An aspartate in a surface loop, flanked by a leucine and with a tyrosine nearby, marked the binding site on the target, a DUF1643 domain-containing protein from Streptococcus. The binder was a 113-residue nanobody, numbered sequentially along its chain. Every structure and every effect on binding described here was computed, not measured.

Target sequence: MLYYLKIENIVTYFLVIGMNPSTADEKEDNPTINKCISYAKSWGYGKVLMANLFTFRSTDPSILNYVSNPIGSDNDFYLQKSASEADLVIACWGNPGRLLNRDKEVISLISDLYCLKQNKNGTPHHPLYLPKETKPSPYIQ

Starting nanobody: QVQLQESGGGLVQPGGSLRLSCAASGTDIDFLHLGWYRQAPGKERELVASISLNGRTRYAESVEGRFTISRDNVKNTLYLQMNSLKPEDTAMYYCRDFFTGSWGQGTQVTVSS

Predicted structure:
Amino acid sequence: MLYYLKIENIVTYFLVIGMNPSTADEKEDNPTINKCISYAKSWGYGKVLMANLFTFRSTDPSILNYVSNPIGSDNDFYLQKSASEADLVIACWGNPGRLLNRDKEVISLISDLYCLKQNKNGTPHHPLYLPKETKPSPYIQ
Amino acid sequence: QVQLQESGGGLVQPGGSLRLSCAASGTDIDFLHLGWYRQAPGKERELVASISLNGRTRYAESVEGRFTISRDNVKNTLYLQMNSLKPEDTAMYYCRDFFTGSWGQGTQVTVSS
Repeated sequence: MLYYLKIENIVTYFLVIGMNPSTADEKEDNPTINKCISYAKSWGYGKVLMANLFTFRSTDPSILNYVSNPIGSDNDFYLQKSASEADLVIACWGNPGRLLNRDKEVISLISDLYCLKQNKNGTPHHPLYLPKETKPSPYIQ
Repeated sequence: QVQLQESGGGLVQPGGSLRLSCAASGTDIDFLHLGWYRQAPGKERELVASISLNGRTRYAESVEGRFTISRDNVKNTLYLQMNSLKPEDTAMYYCRDFFTGSWGQGTQVTVSS
């Protein structure tokens, strides 16, 4: 999902890579999207793209174990193209991103990943409930 | 923690060129996401050029084709090459790190006959 902001006269853009789309993503008050937009505003990015490790829409990520082709045939190309055009790429898929080693696949496709916070187990933290003062840092495996 | 220091401003005639420098200290420039801003008297500060960590550059429409942003990892310095300067380019120029919000002190560019 693509969001345009009226922040700067240059449209710099910010790619966010989460776990998978949820039904809440289509609502105006989606808290995850609103948090990412808030960070983009504070950092001066004029365009936010929300992308995911998996394309299968579900509020419950655990169902992806039972779905045929949960990644989506074109998603690797989409992620690579989007990352090559972005000014900042944030990984935020959390512990669920380890499913099917999908996080490792995407890390191999995209250089220069950042995160908002790295969880103790090495996964990149979800955006919700992080402070508004959070700054991105390199995502180091 | 990150410190930014601009230099290279001055007085130049229309059509002339200048090269601005922004020396970074406190960290390697490779870990910064940097841009050049400018502020003319009585106007808001505006972003004129940015360079991403992967080397992607972006420019304001008003300067595209005339300005070039670049960085030198050996000298830990960000540059702005300004060609075909116009009187409307007259401003205080600042470099900024997008992640920390840190600013330099600025360098004045004046384009006048």

That aspartate, the target's Asp87, initially touched the binder's His33 in CDR1 and Ser52 and Arg58 in CDR2. The binder's CDR3 reached the target's Leu88 and Pro136, while its framework met the target's Glu8, Asn9 and Ile10.

In round 1, arginine 56 to tyrosine and phenylalanine 99 to methionine severely impaired predicted binding. In CDR2, Arg56 had hydrogen-bonded to the backbone of the target's Ser84 and Glu85. In CDR3, Phe99 had rested against the target's Leu88 and Pro136. The variant had no reliable pose, so the loss could not be divided between the missing charge and the missing ring. The starting design was retained.

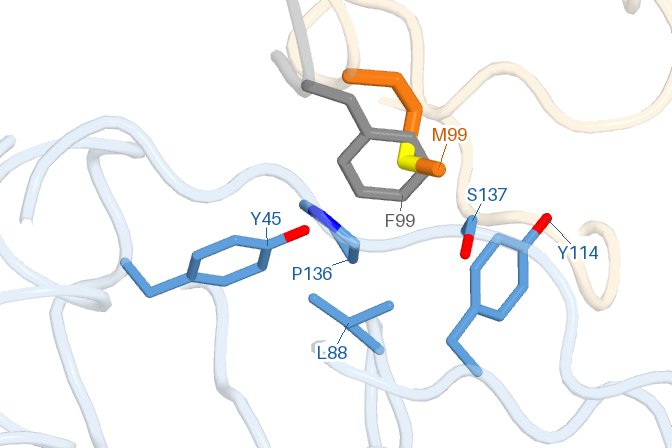
Phenylalanine 99 to methionine, laid onto the earlier pose near the target's Leu88 and Pro136, with the old side chain gray, the new one orange and target residues blue. Only one of the repeated predictions is pictured each time, with dashes for its possible hydrogen bonds; the text goes by what most predictions agree on, which may be fewer bonds.

For round 2, the predicted outcome of arginine 58 to asparagine with tyrosine 59 to valine was a loss, and both were discarded. Arg58 had formed a salt bridge with the target's Asp87, hydrogen-bonded to the Glu85 backbone and lain against Ile10 and Thr12. Its CDR2 neighbour Tyr59 had only grazed Ile10. No dependable pose emerged, but a short, neutral asparagine could not have preserved the salt bridge.

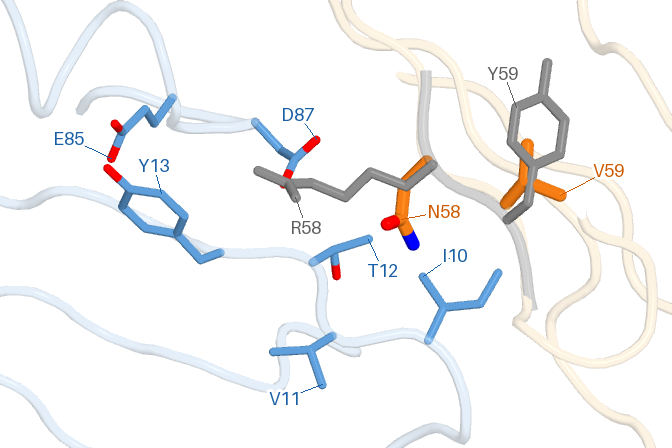
Arginine 58 to asparagine and tyrosine 59 to valine, laid onto the earlier pose near the target's Ile10, Thr12, Glu85 and Asp87.

Carrying isoleucine 29 to phenylalanine and phenylalanine 31 to leucine, the round 3 binder was predicted to attach more firmly. Neither CDR1 position had touched the target consistently. Position 29 still did not, but Leu31 now met the target's Pro138. This nonpolar contact may have helped, although an effect of Phe29 on loop shape could not be excluded. The variant became the best design so far.

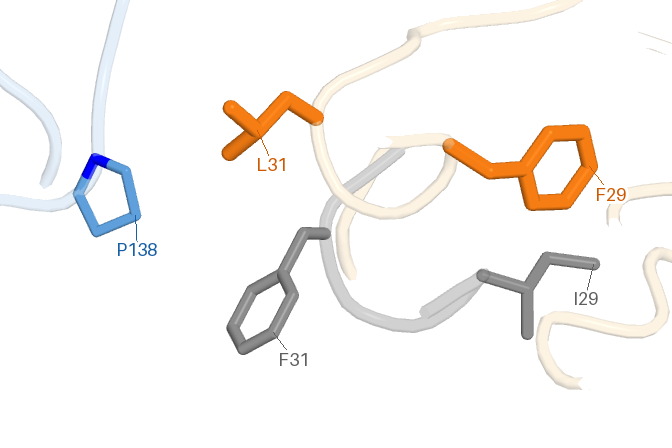
Phenylalanine 31 to leucine and isoleucine 29 to phenylalanine, with the target's Pro138.

Round 4, arginine 58 to leucine with phenylalanine 99 to leucine, registered a large predicted regression from the best design so far and was dropped. In that design, Phe99 sat among the target's Trp43, Tyr45, Leu88, Lys135 and Pro136. Leucine probably filled this largely hydrophobic patch less well, and at position 58 it offered no charge to the target's Asp87. The variant could not be placed with confidence.

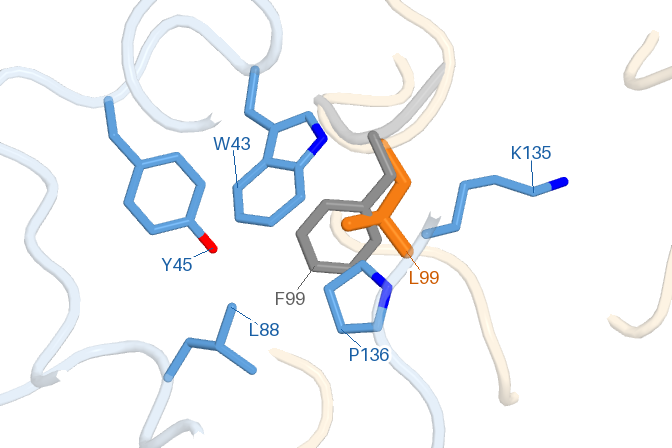
Phenylalanine 99 to leucine, laid onto the earlier pose among the target's Trp43, Tyr45, Leu88, Lys135 and Pro136.

In round 5, aspartate 30 to serine and threonine 100 to serine improved predicted binding, and both were carried forward. Position 30 in CDR1 had no lasting contact before or after, and position 100 in CDR3 continued to brush the target's Lys135. Elsewhere, the binder's Arg58 regained contact with the target's Thr12. Removing a negative charge may have suited a partly acidic site, but the contacts explained little of the gain.

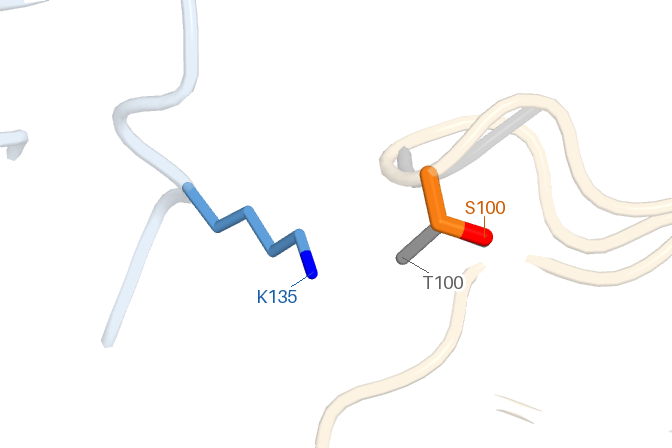
Threonine 100 to serine, with the target's Lys135.

The computed result of round 6, serine 52 to arginine with arginine 56 to tyrosine, was a heavy loss, and neither swap was kept. Ser52 had lain against the target's Asp87, while Arg56 had bonded to the backbone of the target's Ser84 and Ala86. No trustworthy pose remained. Arginine might seem a natural partner for Asp87, but position 52 may have lacked room for it. Tyr56, shared with round 1, was also a possible cause.

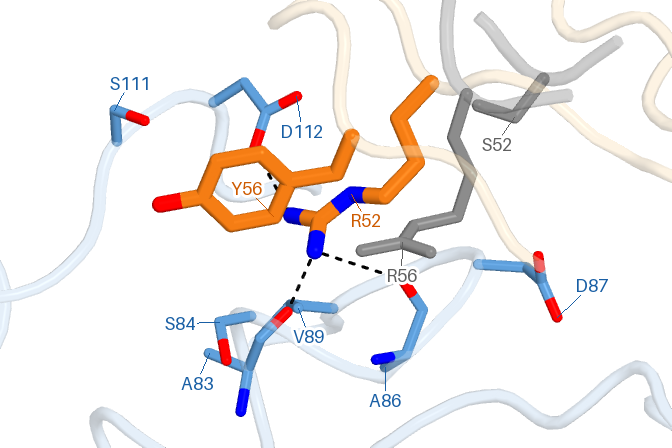
Serine 52 to arginine and arginine 56 to tyrosine, near the target's Ser84, Ala86 and Asp87.

With leucine 53 to tyrosine and asparagine 54 to methionine, the round 7 binder was expected to attach far less firmly. These CDR2 positions had touched the target's Tyr114 and Asp112, respectively. Tyr53 now reached the target's Asp112, Tyr114 and Pro138 and formed hydrogen bonds with Leu113 and Tyr114, while Met54 met Ser111 and Asp112. However, the pose shifted, and the binder's His33 left the target's Tyr45 and Asp87 for Tyr114. The new contacts apparently did not repay that displacement, and the pair was rejected.

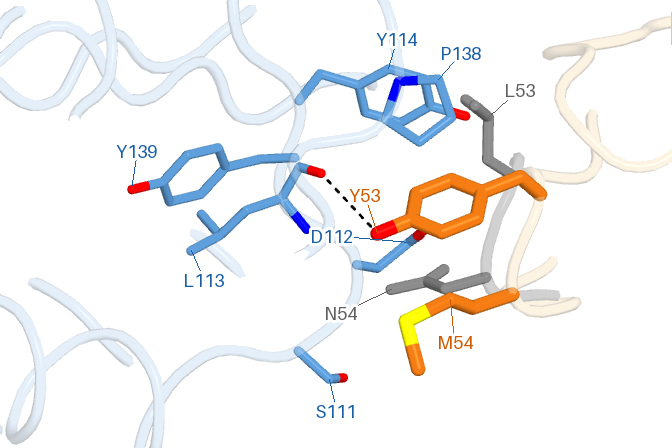
Leucine 53 to tyrosine and asparagine 54 to methionine near the target's Ser111 to Tyr114 and Pro138, with the old binder laid onto the new pose.

Round 8 combined histidine 33 to isoleucine with leucine 53 to aspartate and fell far below the best design so far in predicted binding. His33 had hydrogen-bonded to the target's Tyr45, which an isoleucine side chain cannot do. Aspartate replaced a nonpolar contact against the target's Tyr114 with a charge. Either could have mattered, but no credible pose was obtained. Both were discarded.

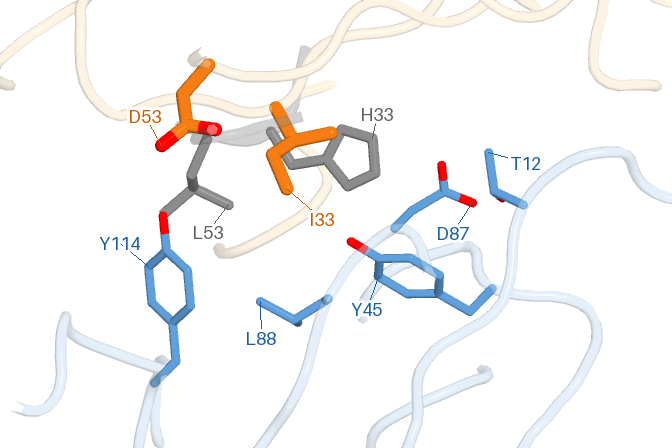
Histidine 33 to isoleucine and leucine 53 to aspartate, near the target's Tyr45, Asp87 and Tyr114.

In round 9, leucine 31 to methionine and serine 52 to histidine sharply impaired predicted binding and were set aside. The pose became uncertain, leaving no counterpart to the contacts of Leu31 with the target's Pro138 and Ser52 with its Asp87. Because methionine resembles leucine in size and character, crowding by the ring at position 52 seemed the likelier cause.

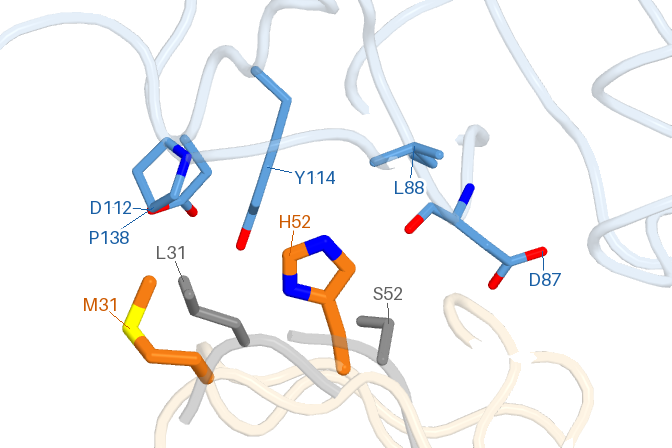
Serine 52 to histidine and leucine 31 to methionine, near the target's Asp87 and Pro138.

For round 10, arginine 58 to asparagine with arginine 96 to tyrosine gave a predicted loss. In a shifted pose, Asn58 hydrogen-bonded to the target's Thr12 and Val11 backbone, but the salt bridge to Asp87 was gone. In CDR3, Arg96 had skimmed the target's Ser42 to Gly44, whereas Tyr96 made no stable contact. New bonds from the binder's Ser52 and Asn54 to Asp87 apparently did not compensate, and the variant was not retained.

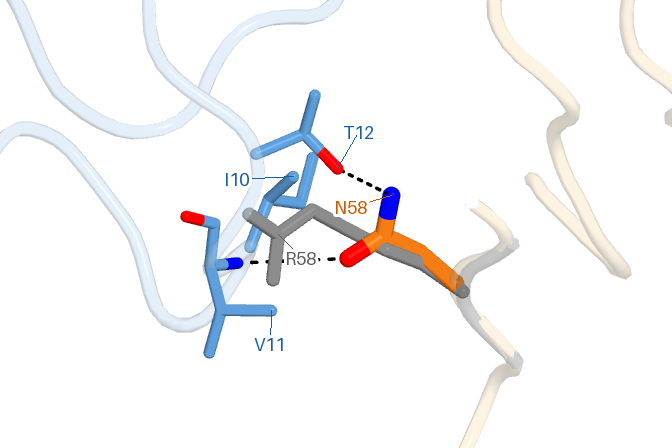
Arginine 58 to asparagine beside the target's Ile10, Val11 and Thr12, with the old binder laid onto the new pose.

Carrying histidine 33 to glutamine and serine 52 to alanine, the round 11 binder was predicted to hold the target more firmly. Gln33 kept the hydrogen bond to the target's Tyr45 but no longer touched Asp87, against which Ala52 still fitted. The binder's Glu46 gained a hydrogen bond to the target's Asn9, and its Asn54 and Arg96 bonded to the target backbone at Ala86 and Ser42, respectively. The two swaps may have let the loops seat more closely, and together they gave the new best design so far.

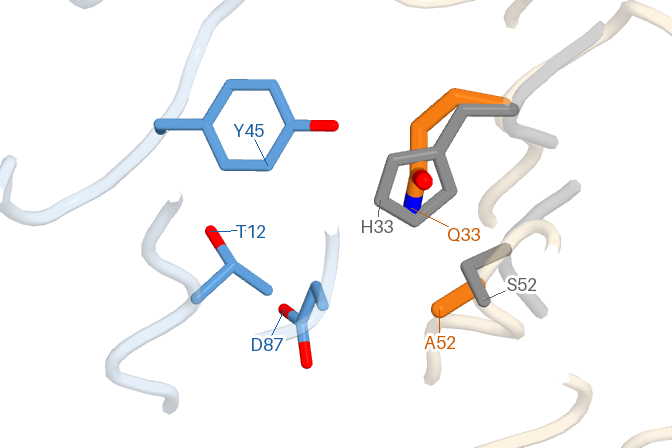
Histidine 33 to glutamine and serine 52 to alanine, with the target's Thr12, Tyr45 and Asp87.

Round 12, alanine 52 to tyrosine with phenylalanine 99 to aspartate, was a steep predicted regression and was abandoned. Tyrosine added bulk where alanine had met the target's Asp87, and aspartate introduced a charge where phenylalanine had covered the patch around the target's Leu88. Both were plausible reasons for the lack of a convincing pose.

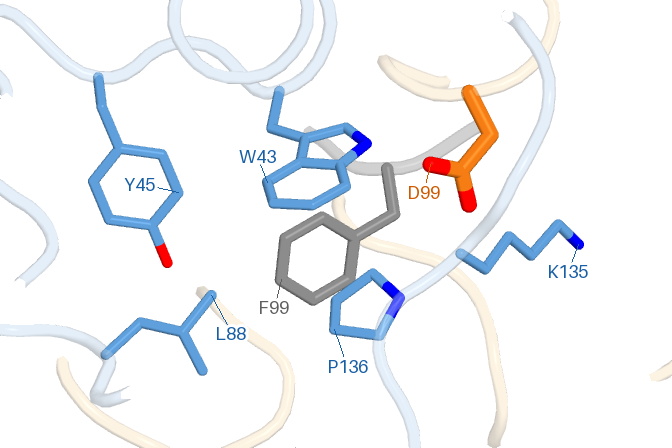
Phenylalanine 99 to aspartate, among the target's Trp43, Tyr45, Leu88, Lys135 and Pro136.

In round 13, arginine 56 to lysine and phenylalanine 98 to glycine had essentially no effect on predicted binding. Lys56 retained the positive charge and the bond to the target's Ser84 backbone, though not the bond to Ala86. In CDR3, Gly98 gave up most of the ring's contact with the target's Trp43, Gly44 and Tyr45. New contacts from the binder's framework residues Tyr37 and Leu47 to the target's Glu8 may have offset this. The best design so far was unchanged.

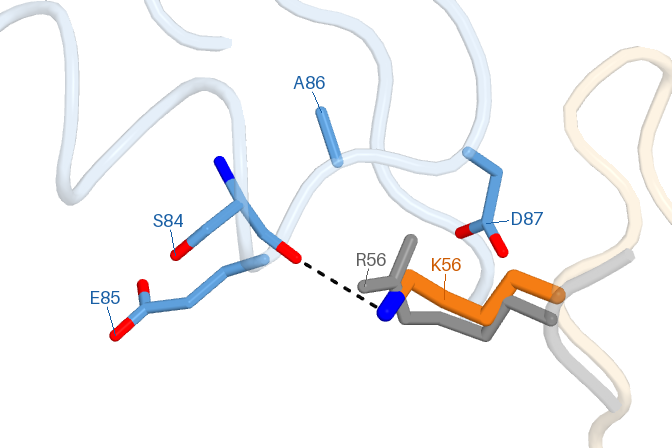
Arginine 56 to lysine, beside the target's Ser84 to Asp87.

The modelled outcome of round 14, arginine 58 to valine with tyrosine 59 to alanine, was a large loss. Val58 touched only the target's Ile10, forfeiting Thr12, the Glu85 backbone bond and the Asp87 salt bridge. Ala59 grazed Ile10 much as tyrosine had, which pointed to position 58 as the probable cause. The binder's Glu46 also lost its bond to the target's Asn9. Neither swap was kept.

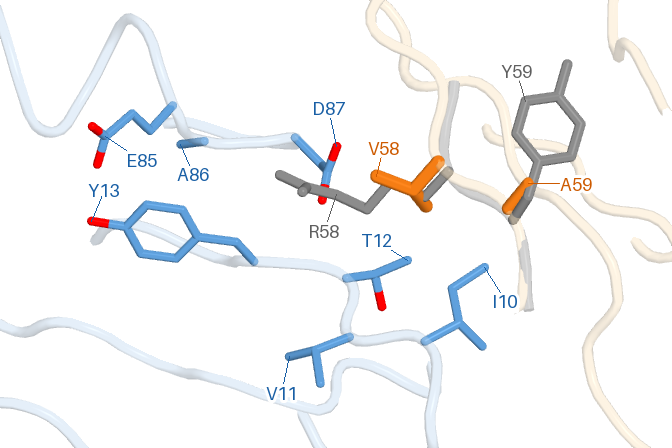
Arginine 58 to valine and tyrosine 59 to alanine, near the target's Ile10, Thr12, Glu85 and Asp87.

With alanine 52 to isoleucine and serine 100 to glutamate, the round 15 binder was expected to attach much less firmly and was rejected. Glutamate might have paired with the target's Lys135, which serine had brushed, but no reliable pose supported this. Branched isoleucine may have crowded the target's Asp87, consistent with the other large residues tried at position 52.

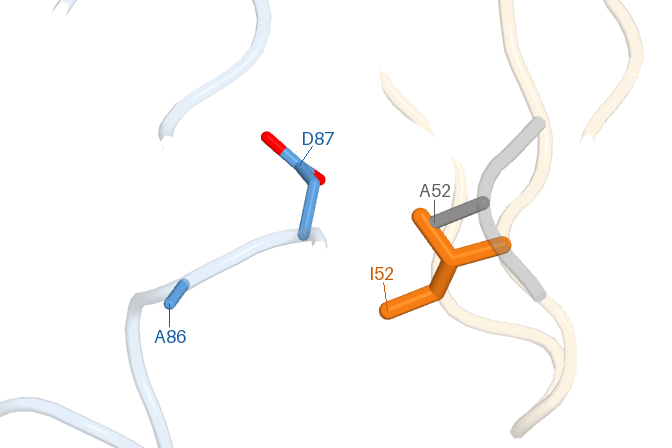
Alanine 52 to isoleucine, beside the target's Ala86 and Asp87.

Round 16 paired serine 50 to histidine with asparagine 54 to glutamate, a predicted step down from the best design so far. In CDR2, Ser50 had lightly touched the target's Ile10 and Thr12, whereas His50 pressed against Thr12 and Asp87. Glu54 lost the bond to the target's Ala86 backbone and lay near Asp112, probably causing repulsion. The binder's Gln33 also left the target's Tyr45 for the Asp87 backbone. Both swaps were dropped.

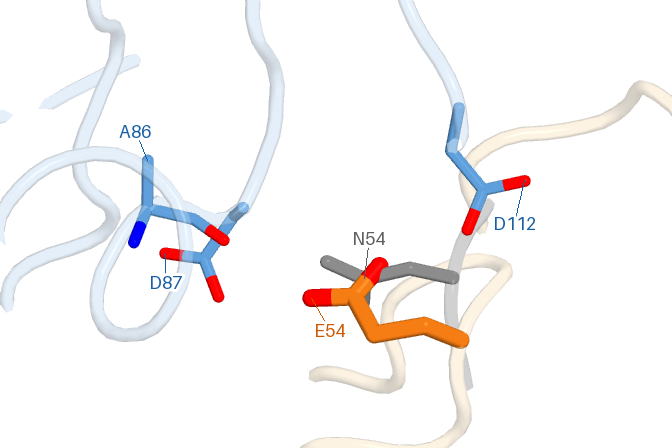
Asparagine 54 to glutamate, with the target's Ala86, Asp87 and Asp112.

In round 17, arginine 58 to tyrosine and phenylalanine 98 to leucine greatly impaired predicted binding, and neither was adopted. The variant had no dependable pose. Phe98 had lain on the target's Trp43 to Tyr45, but even glycine had been tolerated there alongside Lys56. Loss of the Arg58 salt bridge to the target's Asp87 was therefore the more likely explanation.

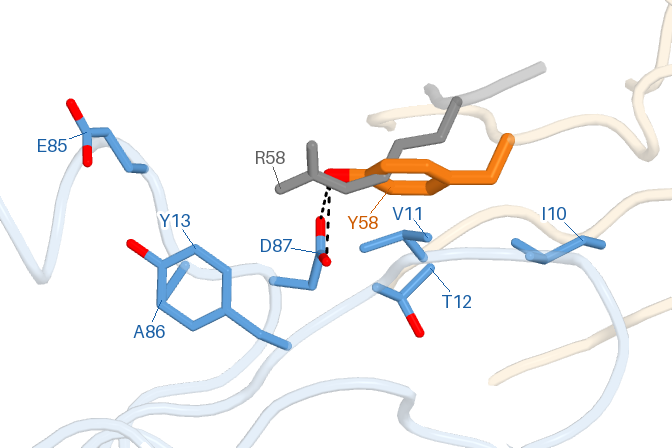
Arginine 58 to tyrosine, near the target's Ile10, Thr12, Glu85 and Asp87.

The best design overall came from round 11 and combined the swaps of rounds 3, 5 and 11. Its modelled interface was confident, and its predicted binding was far better than that of the starting nanobody.

Final nanobody: QVQLQESGGGLVQPGGSLRLSCAASGTDFSLLQLGWYRQAPGKERELVASIALNGRTRYAESVEGRFTISRDNVKNTLYLQMNSLKPEDTAMYYCRDFFSGSWGQGTQVTVSS

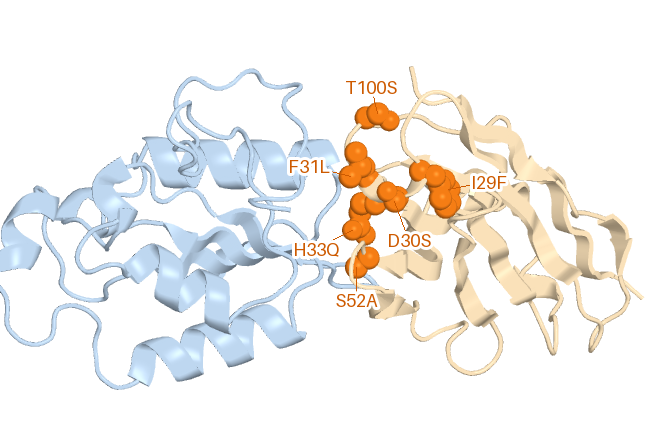
The whole final complex, with the target pale blue, the binder pale orange and side chains that differ from the start as orange spheres.

Because swaps came in pairs, individual preferences remained inferences. The predictions most consistently favored two binder features around the target's Asp87: arginine at position 58 for the salt bridge, and a small residue, alanine or serine, at position 52. They also favored phenylalanine at 99 against the target's hydrophobic Leu88 patch, glutamine or histidine at 33 to hydrogen-bond with the target's Tyr45, and a positive side chain at 56 for the target backbone near Ser84. Leucines at binder positions 31 and 53 suited the target's Pro138 and Tyr114, while the ring at 98 appeared more dispensable. The predictions disfavored bulk at 52, neutral residues at 58, acidic residues at 53, 54 or 99, and new peripheral contacts that drew the binder away from the target's Tyr45 and Asp87.